# Mutational analysis of a minibinder against a Clp protease

The target is the ATP-dependent serine Clp protease of *Bifidobacterium*.

Target sequence: MTKNTVMPCAADFESWTQEDEDKALEAAAEQMKVKHLIKDGSVWFLAPHGHIYKLPLALSIDDFARLSDLQSDTEQIQALKDMLTSFAGKDAVRQLAKEPVMVPMNILTDYGEIISKMQGADLGKSSASASSYAANMATE

Starting binder, the first template: NSEPFIILILIQILYAQFQFIMARAEREGVSDEERRRRRRLFRRVRRAFRRLYNRTRRQYLRELARQR

A model of the two together, with the target as the first chain:
Amino acid sequence: MTKNTVMPCAADFESWTQEDEDKALEAAAEQMKVKHLIKDGSVWFLAPHGHIYKLPLALSIDDFARLSDLQSDTEQIQALKDMLTSFAGKDAVRQLAKEPVMVPMNILTDYGEIISKMQGADLGKSSASASSYAANMATE
Amino acid sequence: NSEPFIILILIQILYAQFQFIMARAEREGVSDEERRRRRRLFRRVRRAFRRLYNRTRRQYLRELARQR
């Protein structure tokens, strides 16, 4: 598909093969890939249009321990939201919401692989990705 | 409005980091009392993540229903 809107004709639909579809899907997916680097205890993701998103890698027990001191579930939830905002930034949620949906999904996938590599280097085993953690939360 | 969806992604990212920290903490040679204290902490934090996730998921689903 070119950048200009050229409407396909009926013959184009009739000649469309599985190979054509696989190639088109791969090309579309490539255009939504993110790049990343690791710096100063964070993973920095670069989206295809140039926006950068920062996520943590160097949290500790102490970063979460304060949550147990809070008196209510409402306060604990707000503290978690504050942690999200401090890493991703005040406007990051709004900006990510403007990206193609595969961009935040690719960030989650890559982050999960990075965490698994950290766990493997530390524990000597492979472990579940961040996306499988999402599935576990949803089922409970 | 995709913002609740993005917040769900960020919650999952933080939860993955929390799980990694839990795994490392369980390997430390600590007293039985300290181990029990850490498990209580981790259960409280996990509960907060689940509640935040569920509230955000409900918000996302309500937003999808509005778009019908």
């Amino acid at each position: 598909m070119t950048k200009n809107t050229v409407m396909p004709c009926a013959a184009d639909f009739e000649s469309w093969t599985q190979e054509d579809e696989d190639k088109a899907l791969e090309a579309a997916a490539e255009q939504m890939k993110v790049k990343h680097l690791i710096k100063d205890g964070s993973v920095w993701f670069l989206a295809p249009h140039g926006h950068i998103y920062k996520l943590p890698l160097a949290l500790s027990i102490d970063d979460f321990a304060r949550l147990s001191d809070l008196q209510s579930d409402t306060e604990q939830i707000q503290a978690l939201k504050d942690m999200l905002t401090s890493f991703a930034g005040k406007d990051a949620v709004r900006q990510l919401a403007k990206e193609p949906v595969m961009v935040p999904m690719n960030i989650l996938t890559d982050y999960g692989e990075i965490i698994s590599k950290m766990q493997g280097a530390d524990l000597g085993k492979s472990s579940a990705s961040a996306s499988s953690y999402a599935a576990n939360m949803a089922t409970e | 409005n995709s913002e609740p969806f993005i917040i769900l992604i960020l919650i999952q990212i933080l939860y993955a980091q929390f799980q990694f920290i839990m795994a490392r903490a369980e390997r430390e040679g600590v007293s039985d009392e300290e181990r029990r204290r850490r498990r209580r902490l981790f259960r409280r934090v996990r509960r907060a993540f689940r509640r935040l996730y569920n509230r955000t998921r409900r918000q996302y689903l309500r937003e999808l229903a509005r778009q019908r």

All structures and binding outcomes are computational predictions, and none has been measured.

## 1. Ile13→Tyr

Ile13→Tyr loosens the binder's predicted hold. In helix 1, Ile13 rests against target Leu55, Leu108 and Tyr111. Tyrosine adds target Ile107 and hydrogen bonds to the target backbone, but binder Tyr15, Ala16 and Gln19 lose contacts. The larger ring may unseat that stretch of helix.

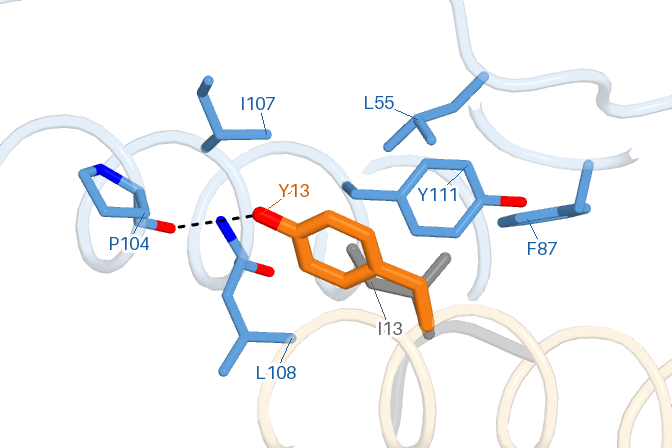
Ile13→Tyr, with the old side chain gray, the new one orange and target residues, including Leu55, Leu108 and Tyr111, blue. In every panel, a dashed line is a polar contact in that particular model; the description keeps to bonds found in a majority of the models.

## 2. Ile11→Trp/Gln12→Leu/Ala48→Asn

With Ile11→Trp/Gln12→Leu/Ala48→Asn in place, modelled engagement is far worse than the template's. Beforehand, Ile11 only grazes the target, Gln12 meets its Leu108 and Ala134, and Ala48 its Gln76. The mutant cannot be placed reliably, and no single mutation can be blamed.

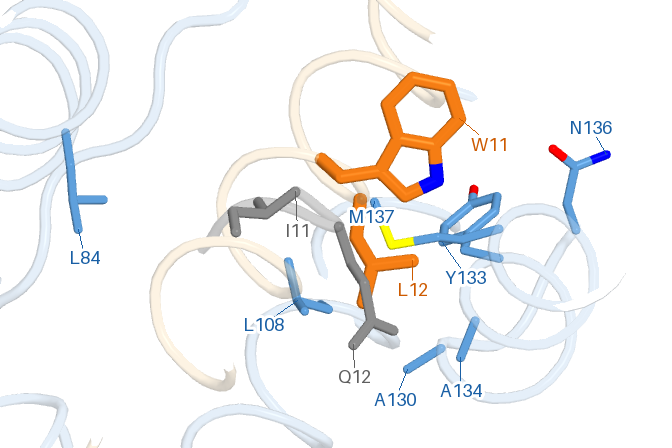
Ile11→Trp/Gln12→Leu with target Leu84, Leu108, Ala134 and Met137.

## 3. Glu3→Phe/Ile9→Met/Arg24→Thr

The Glu3→Phe/Ile9→Met/Arg24→Thr form is predicted to grip less tightly. Along helix 1, Phe3 trades target Arg94 for Lys81, Met9 retains target Leu108, and neutral Thr24 forfeits the salt bridge to target Asp122. The lost charge pair may contribute, although the whole binder also shifts.

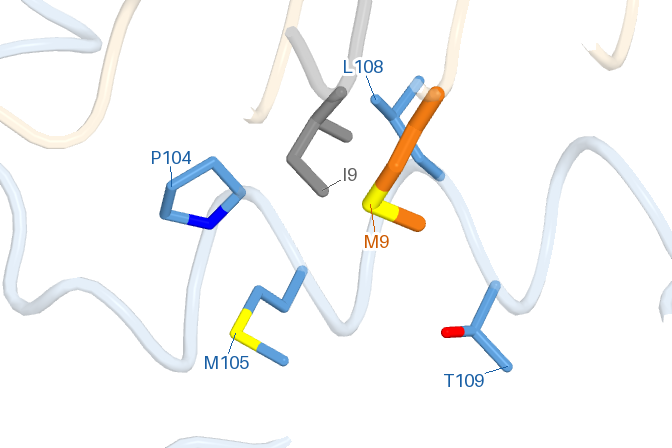
Ile9→Met with target Pro104, Met105 and Leu108.

## 4. Arg27→Glu/Arg38→Ala/Ala48→Gly

The Arg27→Glu/Arg38→Ala/Ala48→Gly mutant's expected affinity sinks far below the template's, and no dependable complex emerges. Glutamate could repel target Asp122, the salt-bridge partner of Arg27. Alanine may also lose Arg38's contact with target Ile61, and glycine may destabilize helix 2.

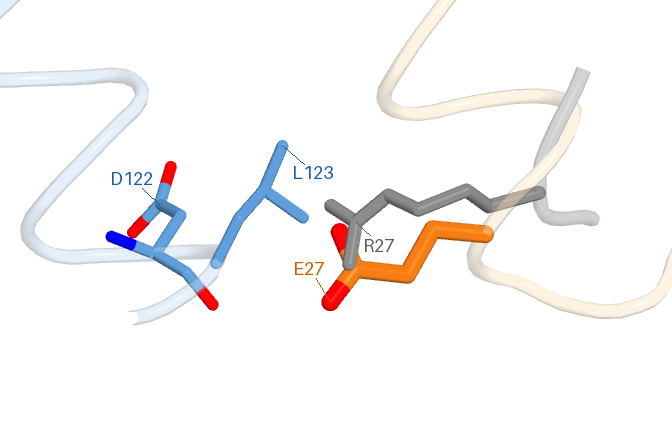
Arg27→Glu with target Asp122 and Leu123.

## 5. Gln17→Leu

Gln17→Leu is computed to be strongly positive for binding and becomes the template. Midway along helix 1, glutamine hydrogen-bonds to target Tyr111 and the Leu57 backbone. Leucine gives up these bonds, keeps packing against target Leu57 and Leu59, and adds Pro56, suggesting that this patch prefers a nonpolar partner. Binder Asn1 also gains hydrogen bonds to the backbone of target Ala97 and Glu99.

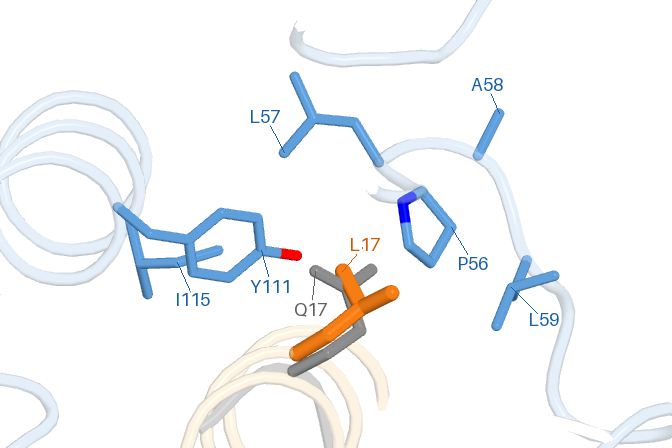
Gln17→Leu with target Pro56, Leu57, Leu59 and Tyr111.

## 6. Ile6→Gln/Ala16→Leu/Ala48→Leu

Predicted affinity after Ile6→Gln/Ala16→Leu/Ala48→Leu stands about level with that of the template, which is retained. Gln6 loses packing against target Val93, Leu96 and Pro104 but hydrogen-bonds to the Val93 backbone. Leu16 reaches target Tyr111, and Leu48 adds target Leu67 and Ser68. Gains and losses may cancel.

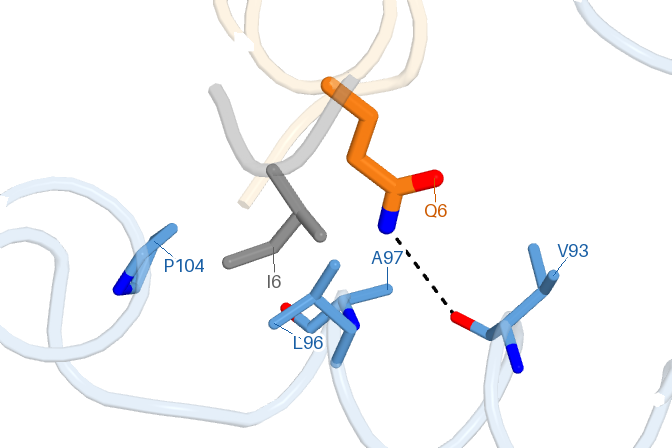
Ile6→Gln with target Val93, Leu96, Ala97 and Pro104.

## 7. Phe18→Leu/Leu41→Tyr/Leu52→Ile

Phe18→Leu/Leu41→Tyr/Leu52→Ile makes the modelled hold looser. Leu18 still meets target Phe64, Tyr41 spreads along the target helix from Ile61 to Ser68 with new hydrogen bonds, and Ile52 exchanges target Lys81 for Gln76. Binder Asn1 and Arg38 lose contacts, but no one change clearly explains the decline.

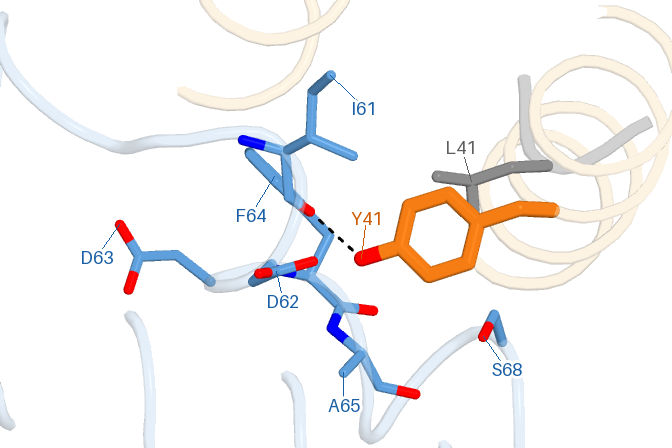
Leu41→Tyr with target Ile61, Phe64, Ala65 and Ser68.

## 8. Ile13→Arg/Gln19→Ser/Arg50→Glu

With Ile13→Arg/Gln19→Ser/Arg50→Glu, the target is predicted to be engaged far worse, and the binding mode is uncertain. Gln19 and Arg50 are marginal to the template's interface, so the likeliest cause, though not isolated, is the charge introduced among target Leu55, Leu108 and Tyr111.

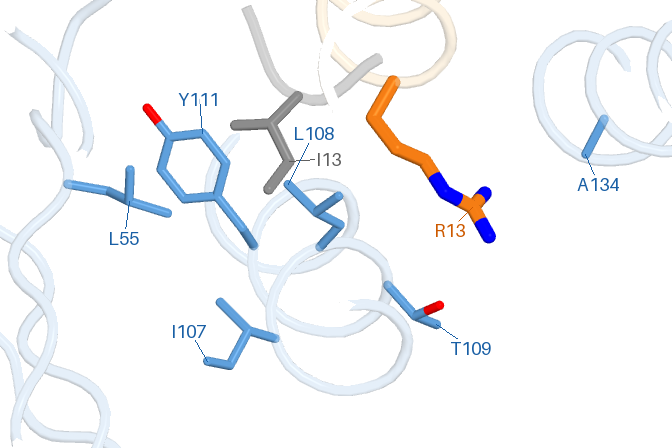
Ile13→Arg with target Leu55, Leu108 and Tyr111.

## 9. Leu52→Arg

The Leu52→Arg form is expected to grip far less tightly and has no reliable placement. In helix 2, Leu52 lies against target Ile77, Leu80 and Lys81. A long, positive side chain probably suits neither the aliphatic residues nor the lysine.

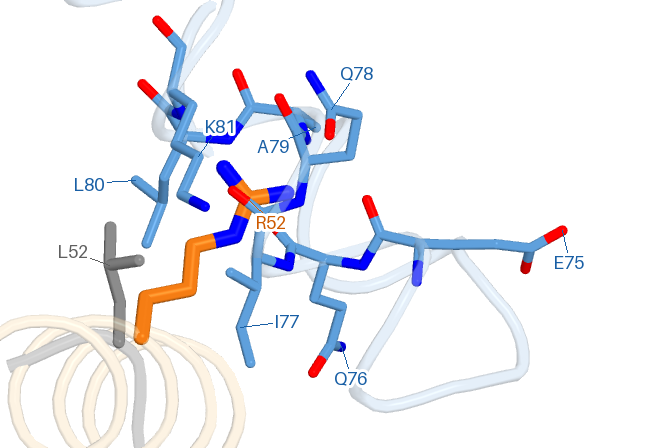
Leu52→Arg superimposed on the template's pose, with target Ile77, Leu80 and Lys81.

## 10. Ile7→Thr

The Ile7→Thr mutant's computed affinity stays roughly level, and the template is unchanged. The smaller threonine only brushes target Val93, where isoleucine packs, and binder Arg55 leaves target Ile77. These contacts appear to contribute little.

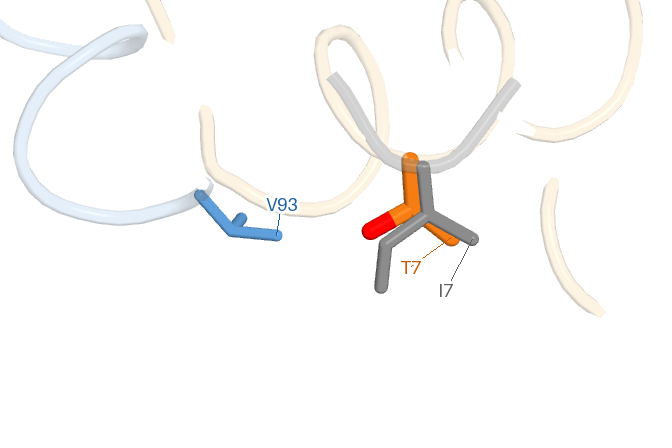
Ile7→Thr with target Val93.

## 11. Gln12→Met

Gln12→Met is computed to be strongly negative for binding, leaving no trustworthy complex. Gln12 sits against target Leu108 and Ala134, nonpolar neighbors that ought to suit methionine, so the contacts do not explain the loss.

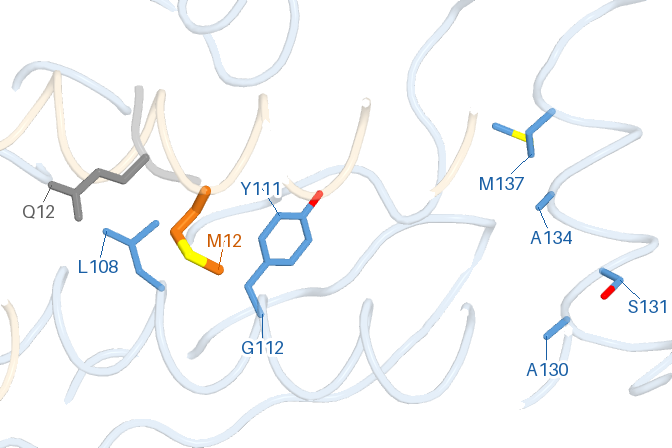
Gln12→Met with target Leu108, Ala134 and Met137.

## 12. Asn1→Gln

Modelled affinity after Asn1→Gln is about level with the template's, and asparagine stays. At the binder's tip, glutamine loses the hydrogen bond to target Glu99 but preserves packing against Ala97 and Val101. The main-chain bond to target Ala97, which needs no particular side chain, also persists and may explain the tolerance.

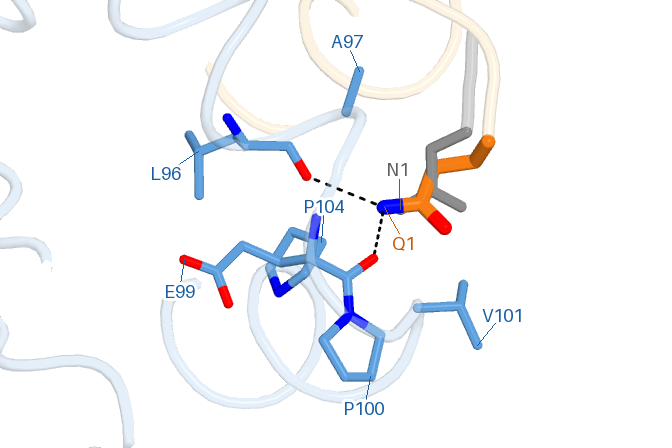
Asn1→Gln with target Ala97, Glu99 and Val101.

## 13. Arg27→Val/Leu52→Trp/Asn54→Tyr

Arg27→Val/Leu52→Trp/Asn54→Tyr greatly loosens the predicted hold and leaves the binder's position unresolved. Valine cannot replace Arg27's salt bridge to target Asp122, and tryptophan may crowd target Ile77, Leu80 and Lys81. Asn54 has little contact to lose, but the effects cannot be separated.

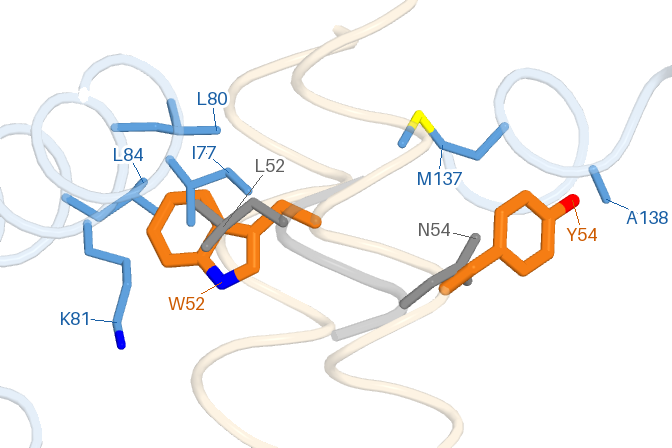
Leu52→Trp/Asn54→Tyr with target Ile77, Leu80, Lys81 and Met137.

## 14. Leu10→Ile/Leu14→Phe/Asn54→Arg

With Leu10→Ile/Leu14→Phe/Asn54→Arg in place, predicted engagement improves, and this mutant becomes the template. Both original leucines contact target Leu84. Ile10 adds target Leu80, while Phe14 extends to target Pro56, Leu59, Leu80 and Met83. Arg54 makes no lasting contact, and binder Glu3 gains a salt bridge to target Lys81. Fuller hydrophobic packing plausibly explains the gain, although no mutation is tested alone.

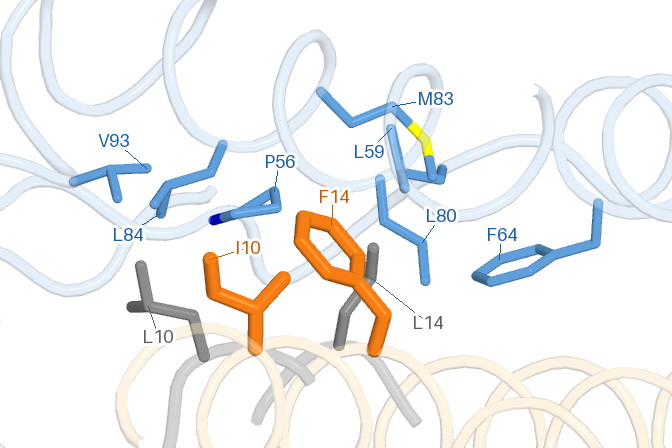
Leu10→Ile/Leu14→Phe with target Pro56, Leu59, Leu80, Met83 and Leu84.

## 15. Gln12→Met

The Gln12→Met form of the new template is modelled to grip far less tightly, again without a credible bound arrangement. Glutamine's packing against target Leu108 offers no clear reason, but the sensitivity holds in both backgrounds.

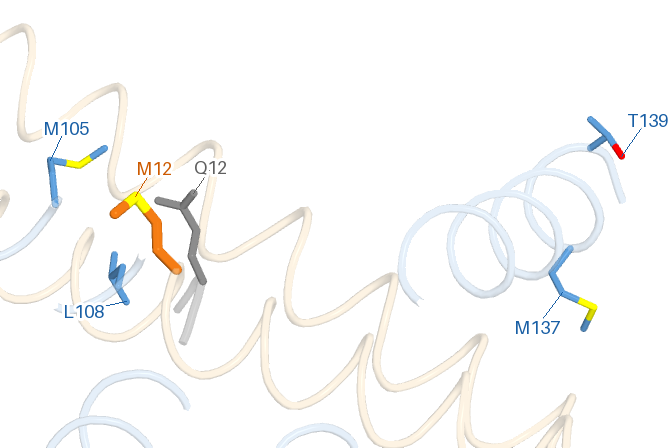
Gln12→Met with target Met105, Leu108 and Met137.

## 16. Glu3→Ser

The Glu3→Ser mutant's expected affinity falls far below the template's, and its placement is uncertain. Short, neutral serine cannot keep the salt bridge to target Lys81. That is probably only part of the explanation, since earlier designs, including the Phe3 mutant, dock without this bridge.

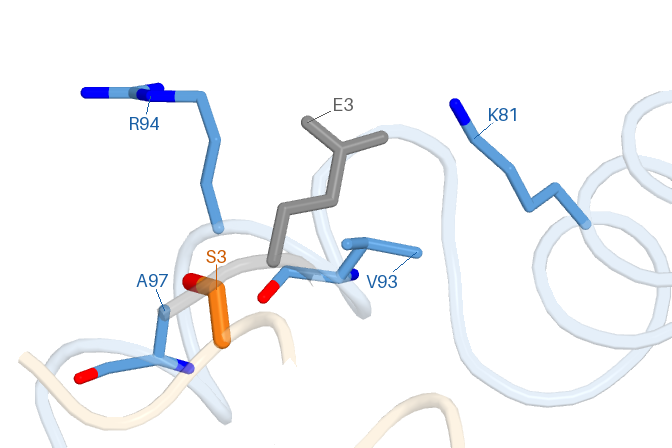
Glu3→Ser superimposed on the template's pose, with target Lys81, Val93 and Arg94.

## The final design and the target's preferences

The best design is mutant 14, which carries Leu10→Ile/Leu14→Phe/Gln17→Leu/Asn54→Arg. It is predicted to bind far better than the starting binder, through a confidently modelled interface.

Final sequence: NSEPFIILIIIQIFYALFQFIMARAEREGVSDEERRRRRRLFRRVRRAFRRLYRRTRRQYLRELARQR

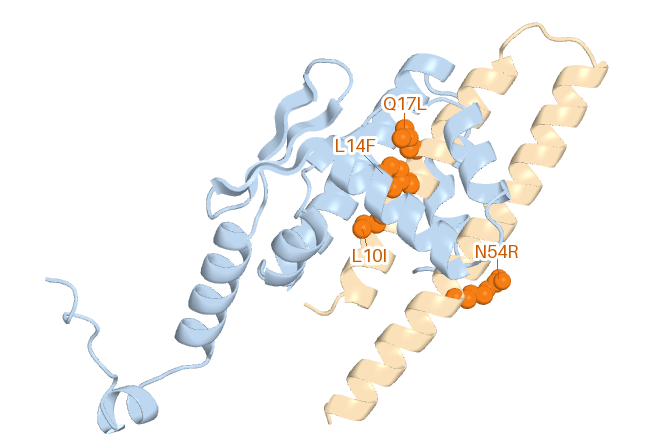
The final complex, with the target pale blue, the binder pale orange and side chains that differ from the start as orange spheres.

The predictions favor a hydrophobic face on helix 1. The clearest preference is for leucine over glutamine at position 17, against target Pro56, Leu57 and Leu59. Aliphatic Ile10 and aromatic Phe14, supported only as part of a combined change, cover target Leu80 and Leu84, while Ile13 fits beside target Leu55 and Tyr111. On helix 2, leucine suits position 52, next to target Ile77.

Around this core, the predictions favor keeping Gln12 and an acidic Glu3 near target Lys81. Basic Arg24 and Arg27 opposite target Asp122 also seem worth keeping, although that evidence comes from combined mutants. The substitutions most clearly disfavored are tyrosine at binder position 13, arginine at 52, methionine at 12 and serine at 3. More generally, the models suggest keeping charge out of the nonpolar patches and valuing a well-fitting hydrophobic side chain there above extra hydrogen bonds.